The target is the PIN family toxin component of a Bdellovibrionales toxin-antitoxin system, or possibly one domain of it.

Target sequence: MIRAVVDTNITVSALLFGGLPLKVVQAALSKKFIWVTSPFLIEEAERVMSSDKFGLTAHEMKTLTSPIFSIAEIVIPTQTINAIPRCPADNRVLECAVEGKCTYIVSGDRRDLLVLKKFQNVDIITARQFMDRI

Starting minibinder sequence: NLLMEILKLMKEYSESNREIMAEVLVNIYFIGDFEEARRLIERLKEKGVEEEALNILRELVEEIEREVEQ

Predicted structure:
Amino acid sequence: MIRAVVDTNITVSALLFGGLPLKVVQAALSKKFIWVTSPFLIEEAERVMSSDKFGLTAHEMKTLTSPIFSIAEIVIPTQTINAIPRCPADNRVLECAVEGKCTYIVSGDRRDLLVLKKFQNVDIITARQFMDRI
Amino acid sequence: NLLMEILKLMKEYSESNREIMAEVLVNIYFIGDFEEARRLIERLKEKGVEEEALNILRELVEEIEREVEQ
Repeated sequence: MIRAVVDTNITVSALLFGGLPLKVVQAALSKKFIWVTSPFLIEEAERVMSSDKFGLTAHEMKTLTSPIFSIAEIVIPTQTINAIPRCPADNRVLECAVEGKCTYIVSGDRRDLLVLKKFQNVDIITARQFMDRI
Repeated sequence: NLLMEILKLMKEYSESNREIMAEVLVNIYFIGDFEEARRLIERLKEKGVEEEALNILRELVEEIEREVEQ
């Protein structure tokens, strides 16, 4: 079974806007792959969604997030990774993927994560590429 | 709110139109590439998307761009 971490912006885009990122969420809900996450990534997604620019109530936010976070496999990273010093949040994505023994990181971050292409045994790919492989 | 309005309207469109609309919103809220957002809106117009939806997207571009520039 494929195991993948999805970066926060793809997660939030999926839940708020739909589109291609939503297909990634739907694939996880349909058990086509295991969505791996961590407490940090859950909290980051909730923090991003709570931004005033989206105008969500707490109830609306909970309604959108509960389905995917209820089925995700939660890991607690034990290694500290500092491969991307300018973006600590991206290091948390790498730590989660390594701890979860993931095949893929699904990312839209062209500046830091996608530029790496691969970290250890984890391929860093776009949502489009991911949907083509599952 | 305009975001919630467009999210409701998007449900009435084809999957291909909804994907472009979502890409507009990504460019507004996450990338900050307002010119790309405008280009994608014109592409929706060429695909026959109704002016009601196009105008909401245009207003969002202007509103968020103004907030970022302050």

All structures and outcomes described here come from computation, and none has been measured experimentally.

## Step 1: L7R, E19D, L25I

In this model, L7R, E19D and L25I appear to leave the binder worse at binding the target. They add a charge to its first helix and reshape side chains on its second. Neither design has a reliably predicted placement, so contacts cannot explain the difference. The starting sequence remains the working design.

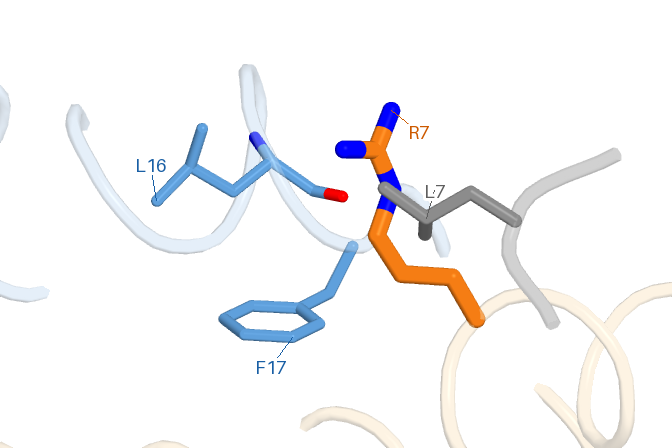
L7R near target L16 and F17, with the old side chain gray, the new one orange and target residues blue. Each close-up shows one of several predicted models, with close polar atoms joined by dashes; the description keeps to bonds found in a majority of the models.

## Step 2: M4H, E19Q, A22R, Y29Q

Taken as a set, M4H, E19Q, A22R and Y29Q appear to disfavor binding. They make the binder's first two helices more polar, but its position stays uncertain and the cause is unclear. They are dropped.

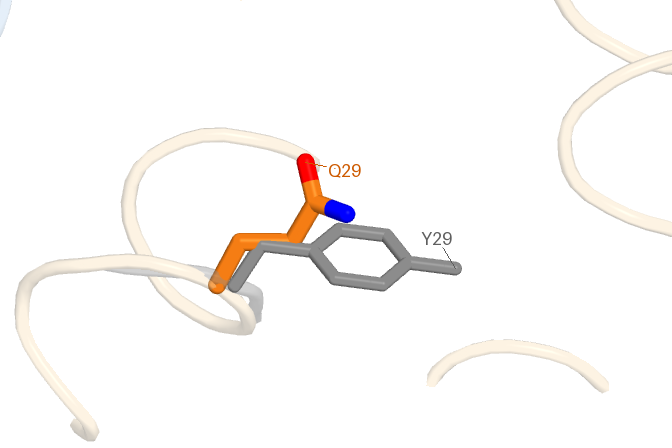
Y29Q, with the old binder laid onto the new pose and no target residue close enough to draw.

## Step 3: E19S, Y29L, F30L

From what the model says, E19S, Y29L and F30L together likely diminish binding. The binder's second helix loses a charge and both aromatic rings, again without finding a definite site. The working design is unchanged.

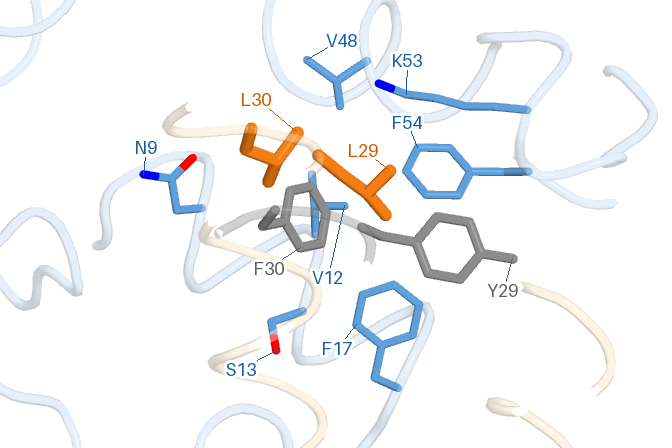
F30L and Y29L with target N9, V12, S13, F17, V48, K53 and F54.

## Step 4: N1Y, E19Q, V26I, F30W

N1Y, E19Q, V26I and F30W appear to leave the binder a poorer partner in this model. They add bulk at its N-terminus and along its second helix, but yield no dependable contacts to interpret, and are discarded.

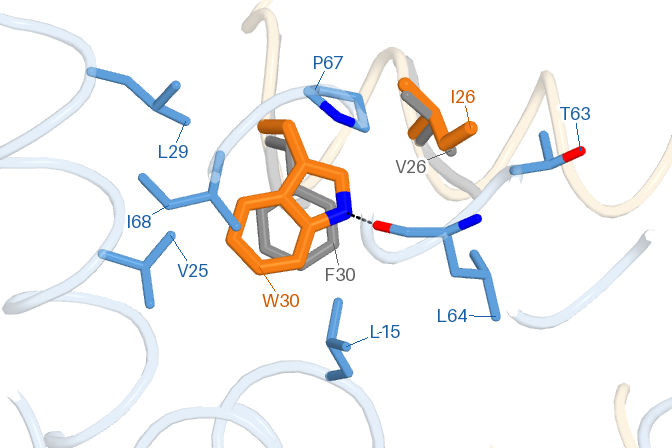
F30W and V26I near target L15, V25, L29, T63, L64, P67 and I68, with the old binder laid onto the new pose.

## Step 5: F30L

Taken on its own, F30L appears to favor binding. The binder now has a well-defined position, with L30 on its second helix resting against target N9, V12, S13 and F17. Leucine plausibly fits this helical surface better than a broad, rigid ring. In step 3, the accompanying replacements apparently outweighed that benefit. This variant becomes the working design.

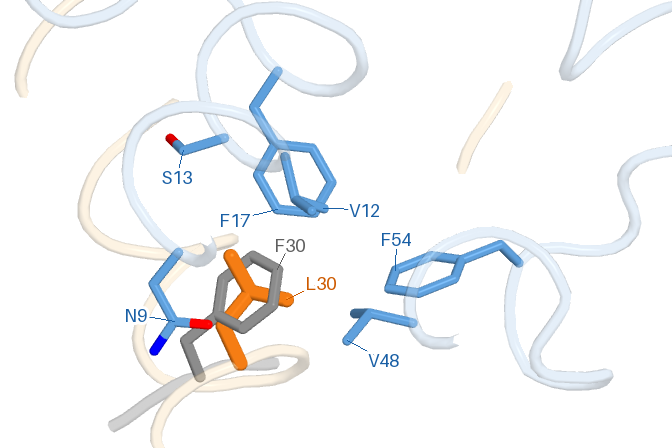
F30L with target N9, V12, S13, F17, V48 and F54.

## Step 6: E19R

From what the model says, E19R likely diminishes binding sharply. Binder E19 lies against target G19 and forms salt bridges with target K23 and R128. Arginine would bring positive charge to this already positive patch, which may explain why the complex becomes uncertain. E19 stays.

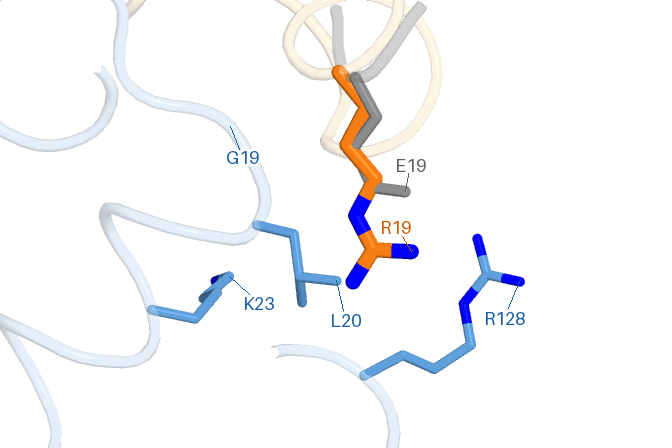
E19R with target G19, L20, K23 and R128.

## Step 7: Y29F, I31E, G32K

In this model, Y29F, I31E and G32K appear to leave the binder much worse at binding. Binder Y29 contacts target F17, K53 and F54 and has a backbone hydrogen bond with K53, while binder I31 and G32 have no steady partners. The variant cannot be placed reliably and is rejected. Losing the tyrosine hydroxyl may matter, though the new charges could equally be responsible.

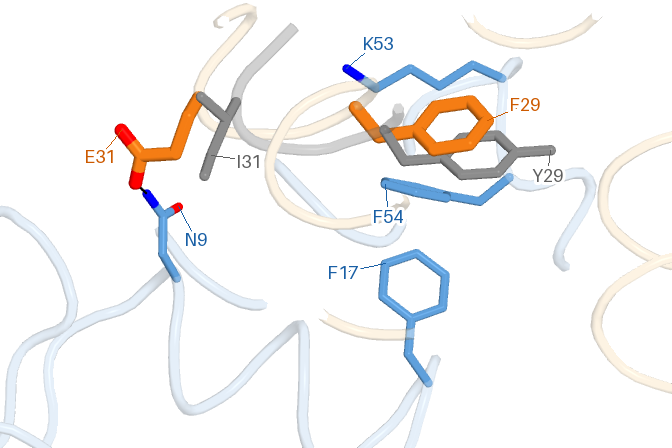
Y29F and I31E with target N9, F17, K53 and F54.

## Step 8: L3F, E15D, E19I

Taken together, L3F, E15D and E19I appear to disfavor binding strongly. Binder L3 only grazes target F17 and F54, whereas binder E15 and E19 both pair with target K23. Shortening one acid and removing the other could weaken that attraction, although neither effect is isolated. The binder loses its defined position, and the set is dropped.

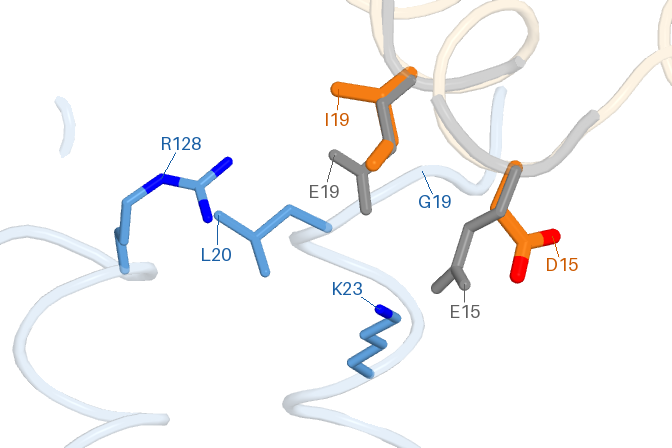
E19I and E15D with target G19, L20, K23 and R128, the variant laid onto the earlier pose.

## Step 9: L3K, L25I, Y29W, L30A

From what the model says, L3K, L25I, Y29W and L30A likely diminish binding greatly. Binder L3, L25, Y29 and L30 all lie near target F17. Adding a charge, shifting a branch, enlarging a ring and truncating the leucine may jointly spoil this hydrophobic cluster. No clear arrangement survives, and the working design stands.

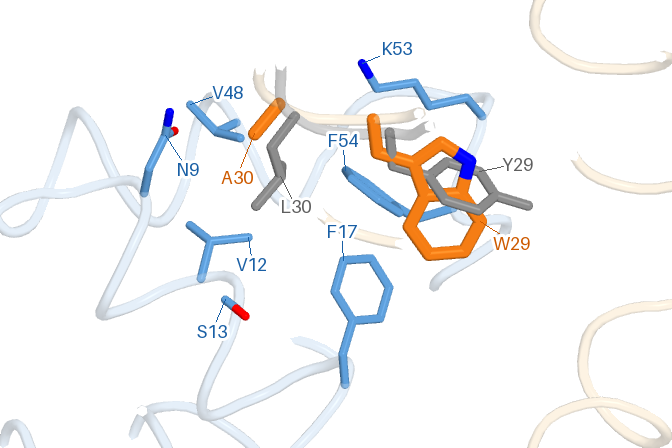
L30A and Y29W with target N9, V12, S13, F17, V48, K53 and F54, the variant laid onto the earlier pose.

## Step 10: L7E, E15P, L25P, Y29F

L7E, E15P, L25P and Y29F appear to leave the modelled binding far weaker. Binder L7, L25 and Y29 cover target F17, and binder E15 pairs with target K23. Glutamate suits an aromatic surface poorly, and prolines probably distort the binder's second helix. The variant has no settled placement and is discarded.

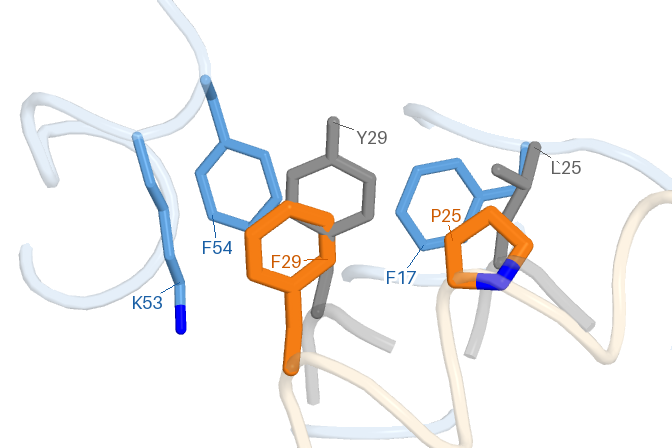
Y29F and L25P with target F17, K53 and F54, the variant laid onto the earlier pose.

## Step 11: K8R, V26A, I31E

Taken as a group, K8R, V26A and I31E appear to favor binding strongly. Binder position 8 still has no steady contact, and A26 touches target F17 as valine did. Binder E31, on the second helix, gains a hydrogen bond to target N9 that isoleucine's side chain could not make. That bond and the smaller residue at 26 may both help, but their contributions cannot be separated. All three enter the working design.

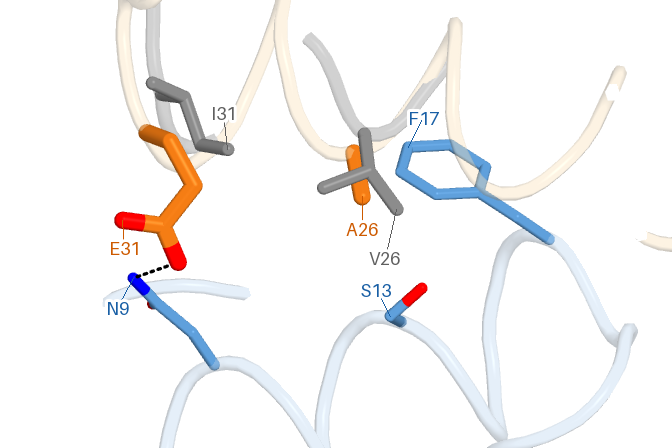
V26A and I31E with target N9, S13 and F17.

## Step 12: L9I, G32K, E36F, K47M

From what the model says, L9I, G32K, E36F and K47M likely enhance binding. On the binder's third helix, F36 lies against target R110, where glutamate had no steady contact. An aromatic ring suits arginine's flat, charged group, though this replacement is not tested alone. Binder K32 brushes target R111, while binder I9 and M47 make no lasting contact.

Elsewhere, binder L3 settles against target F54, L30 gains a backbone hydrogen bond with target N9, and E31 approaches the like-charged target D7. Binder A26 loosens from target F17, and Y29 loses its hydrogen bond with target K53. All four replacements are carried forward.

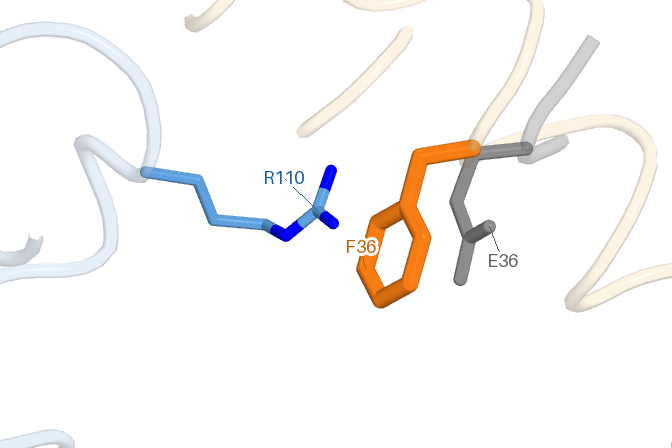
E36F with target R110.

## Step 13: E15Y, L30Y, E31Y

In this model, E15Y, L30Y and E31Y appear to leave the binder much worse at binding. They replace the acid paired with target K23, the leucine seated against target V12 and F17, and the glutamate that contacts target N9, D109 and R111. Bulky rings may crowd the region around target N9. The placement becomes unreliable, and none is kept.

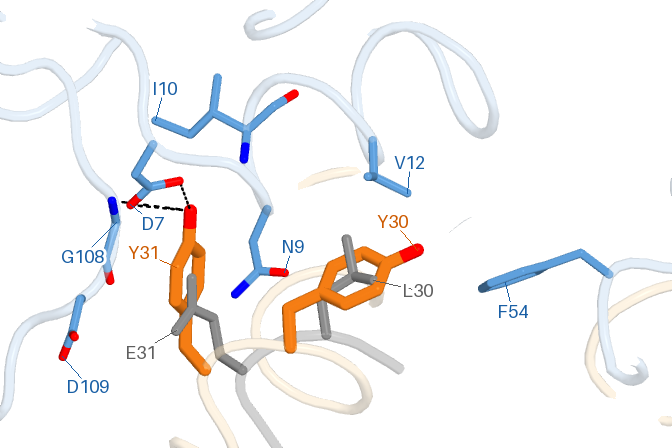
L30Y and E31Y with target D7, N9, I10, V12, F54, G108 and D109.

## Step 14: F36L, I64V, E67S

Taken together, F36L, I64V and E67S appear to disfavor binding strongly. Binder L36 hardly reaches target R110. On the binder's fourth helix, V64 loses isoleucine's contact with target K53, and S67 loses the salt bridge to it. Binder K32 also nears that like-charged lysine, while binder E19 parts from target R128 and E31 loosens from target D109. The smaller side chains seem unable to span the interface, and are rejected.

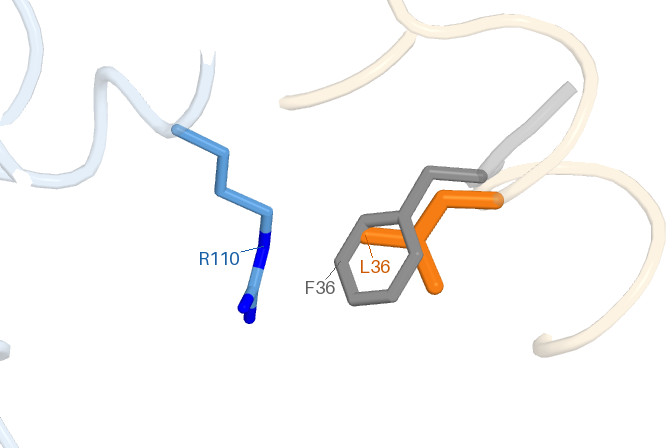
F36L with target R110.

## Step 15: E65K

From what the model says, E65K likely has little effect on binding. Neither residue at this position on the binder's fourth helix steadily contacts the target. The salt bridge between binder E19 and target R128 disappears, suggesting that it is dispensable. The working design retains E65.

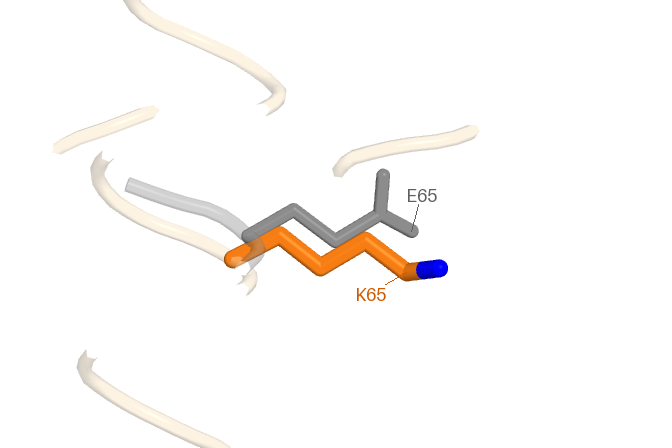
E65K, with no target residue close enough to draw.

## Step 16: L7I, F36H, I64F, E67L

L7I, F36H, I64F and E67L appear to leave the binder far less able to bind in this model. They alter binder L7 against target F17, F36 against target R110, and I64 and E67 against target K53. Changed shapes and the missing acid could each contribute, but the uncertain complex cannot show which. The set is dropped.

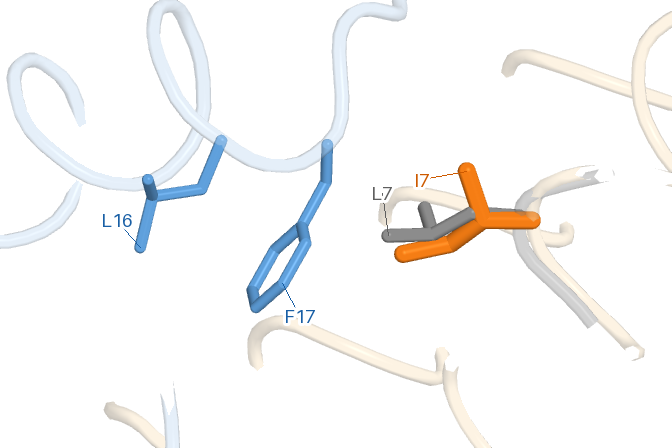
L7I with target L16 and F17, the variant laid onto the earlier pose.

## Step 17: E19F

Taken on its own, E19F appears to be roughly binding-neutral. Binder F19 gives up the salt bridges to target K23 and R128, but keeps contact with target G19 and L20 and lies against K23. Nonpolar contact may compensate, so the penalty in step 6 probably reflects added positive charge more than the missing acid. E19 is retained.

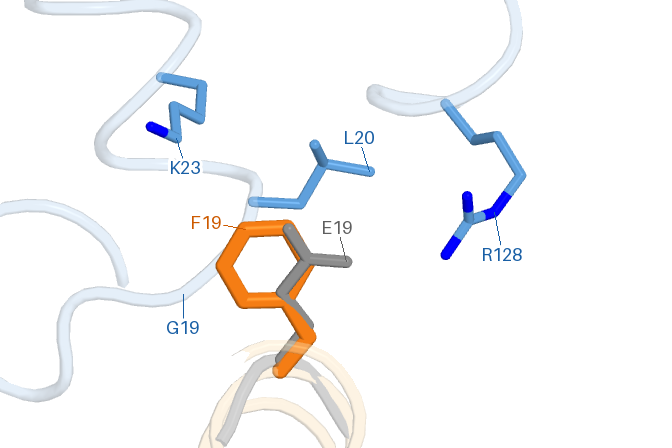
E19F with target G19, L20, K23 and R128.

## Step 18: Y29T

From what the model says, Y29T likely diminishes binding severely. The binder's tyrosine spans target F17, K53 and F54, and without it no dependable placement remains. Threonine keeps a hydroxyl but is probably too short to cover this surface, and it favors helices less. Y29 stays.

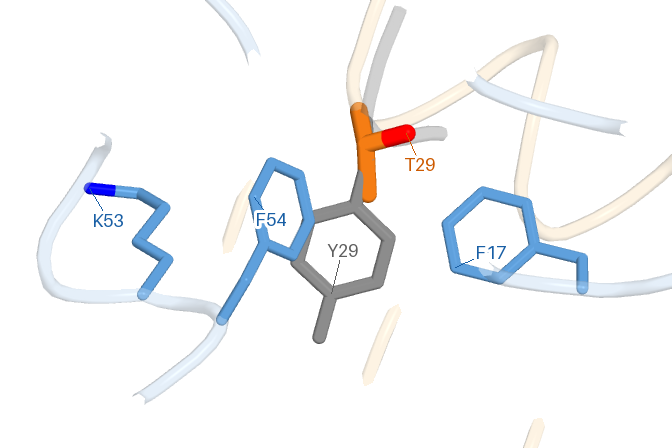
Y29T with target F17, K53 and F54, the variant laid onto the earlier pose.

## Step 19: L3F, A26M, F36W

In this model, L3F, A26M and F36W appear to leave the binder no better or worse at binding. Binder F3 reaches target F17 as well as F54, M26 fills in against target I10, S13 and F17, and W36 stays on target R110. Binder E31 gains a hydrogen bond to the backbone of target D109, but binder L7 leaves target F17. These gains and losses may offset one another, and the set is not adopted.

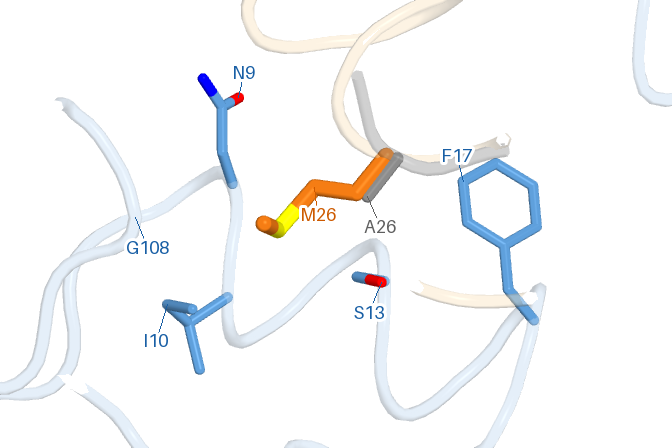
A26M with target N9, I10, S13, F17 and G108.

## What the predictions favor

The best design is that of step 12, carrying K8R, L9I, V26A, F30L, I31E, G32K, E36F and K47M. Its interface is confidently modelled, and its predicted binding is far better than at the start.

Final sequence: NLLMEILRIMKEYSESNREIMAEVLANIYLEKDFEFARRLIERLKEMGVEEEALNILRELVEEIEREVEQ

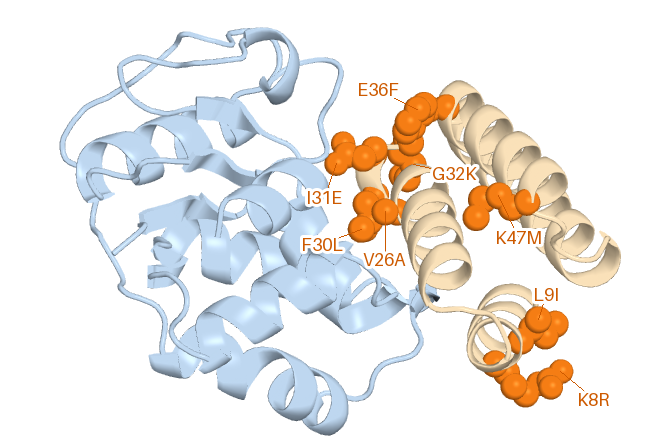
The final complex, with the target pale blue, the binder pale orange and side chains that differ from the start as orange spheres.

The predictions favor a hydrophobic face around target F17 and F54, formed by binder L3, L7, A22, L25, Y29 and L30. Single replacements support leucine over phenylalanine at binder position 30 and tyrosine over threonine at 29.

Evidence from combined replacements suggests a hydrogen-bonding residue at binder position 31 for target N9, despite the nearby target acids D7 and D109, and an aromatic ring at 36 for target R110, which also pairs with binder D33. Target K53 appears to prefer a sufficiently long hydrophobic side chain at binder position 64 and an acid at 67. Binder E15 and E19 complement target K23, although position 19 also accepts phenylalanine.

The model discourages positive charge at binder position 19 and a small residue at 29. Less certainly, it argues against prolines in the second helix, large rings at 30 and 31, and trimming the side chains that reach target K53 and R110.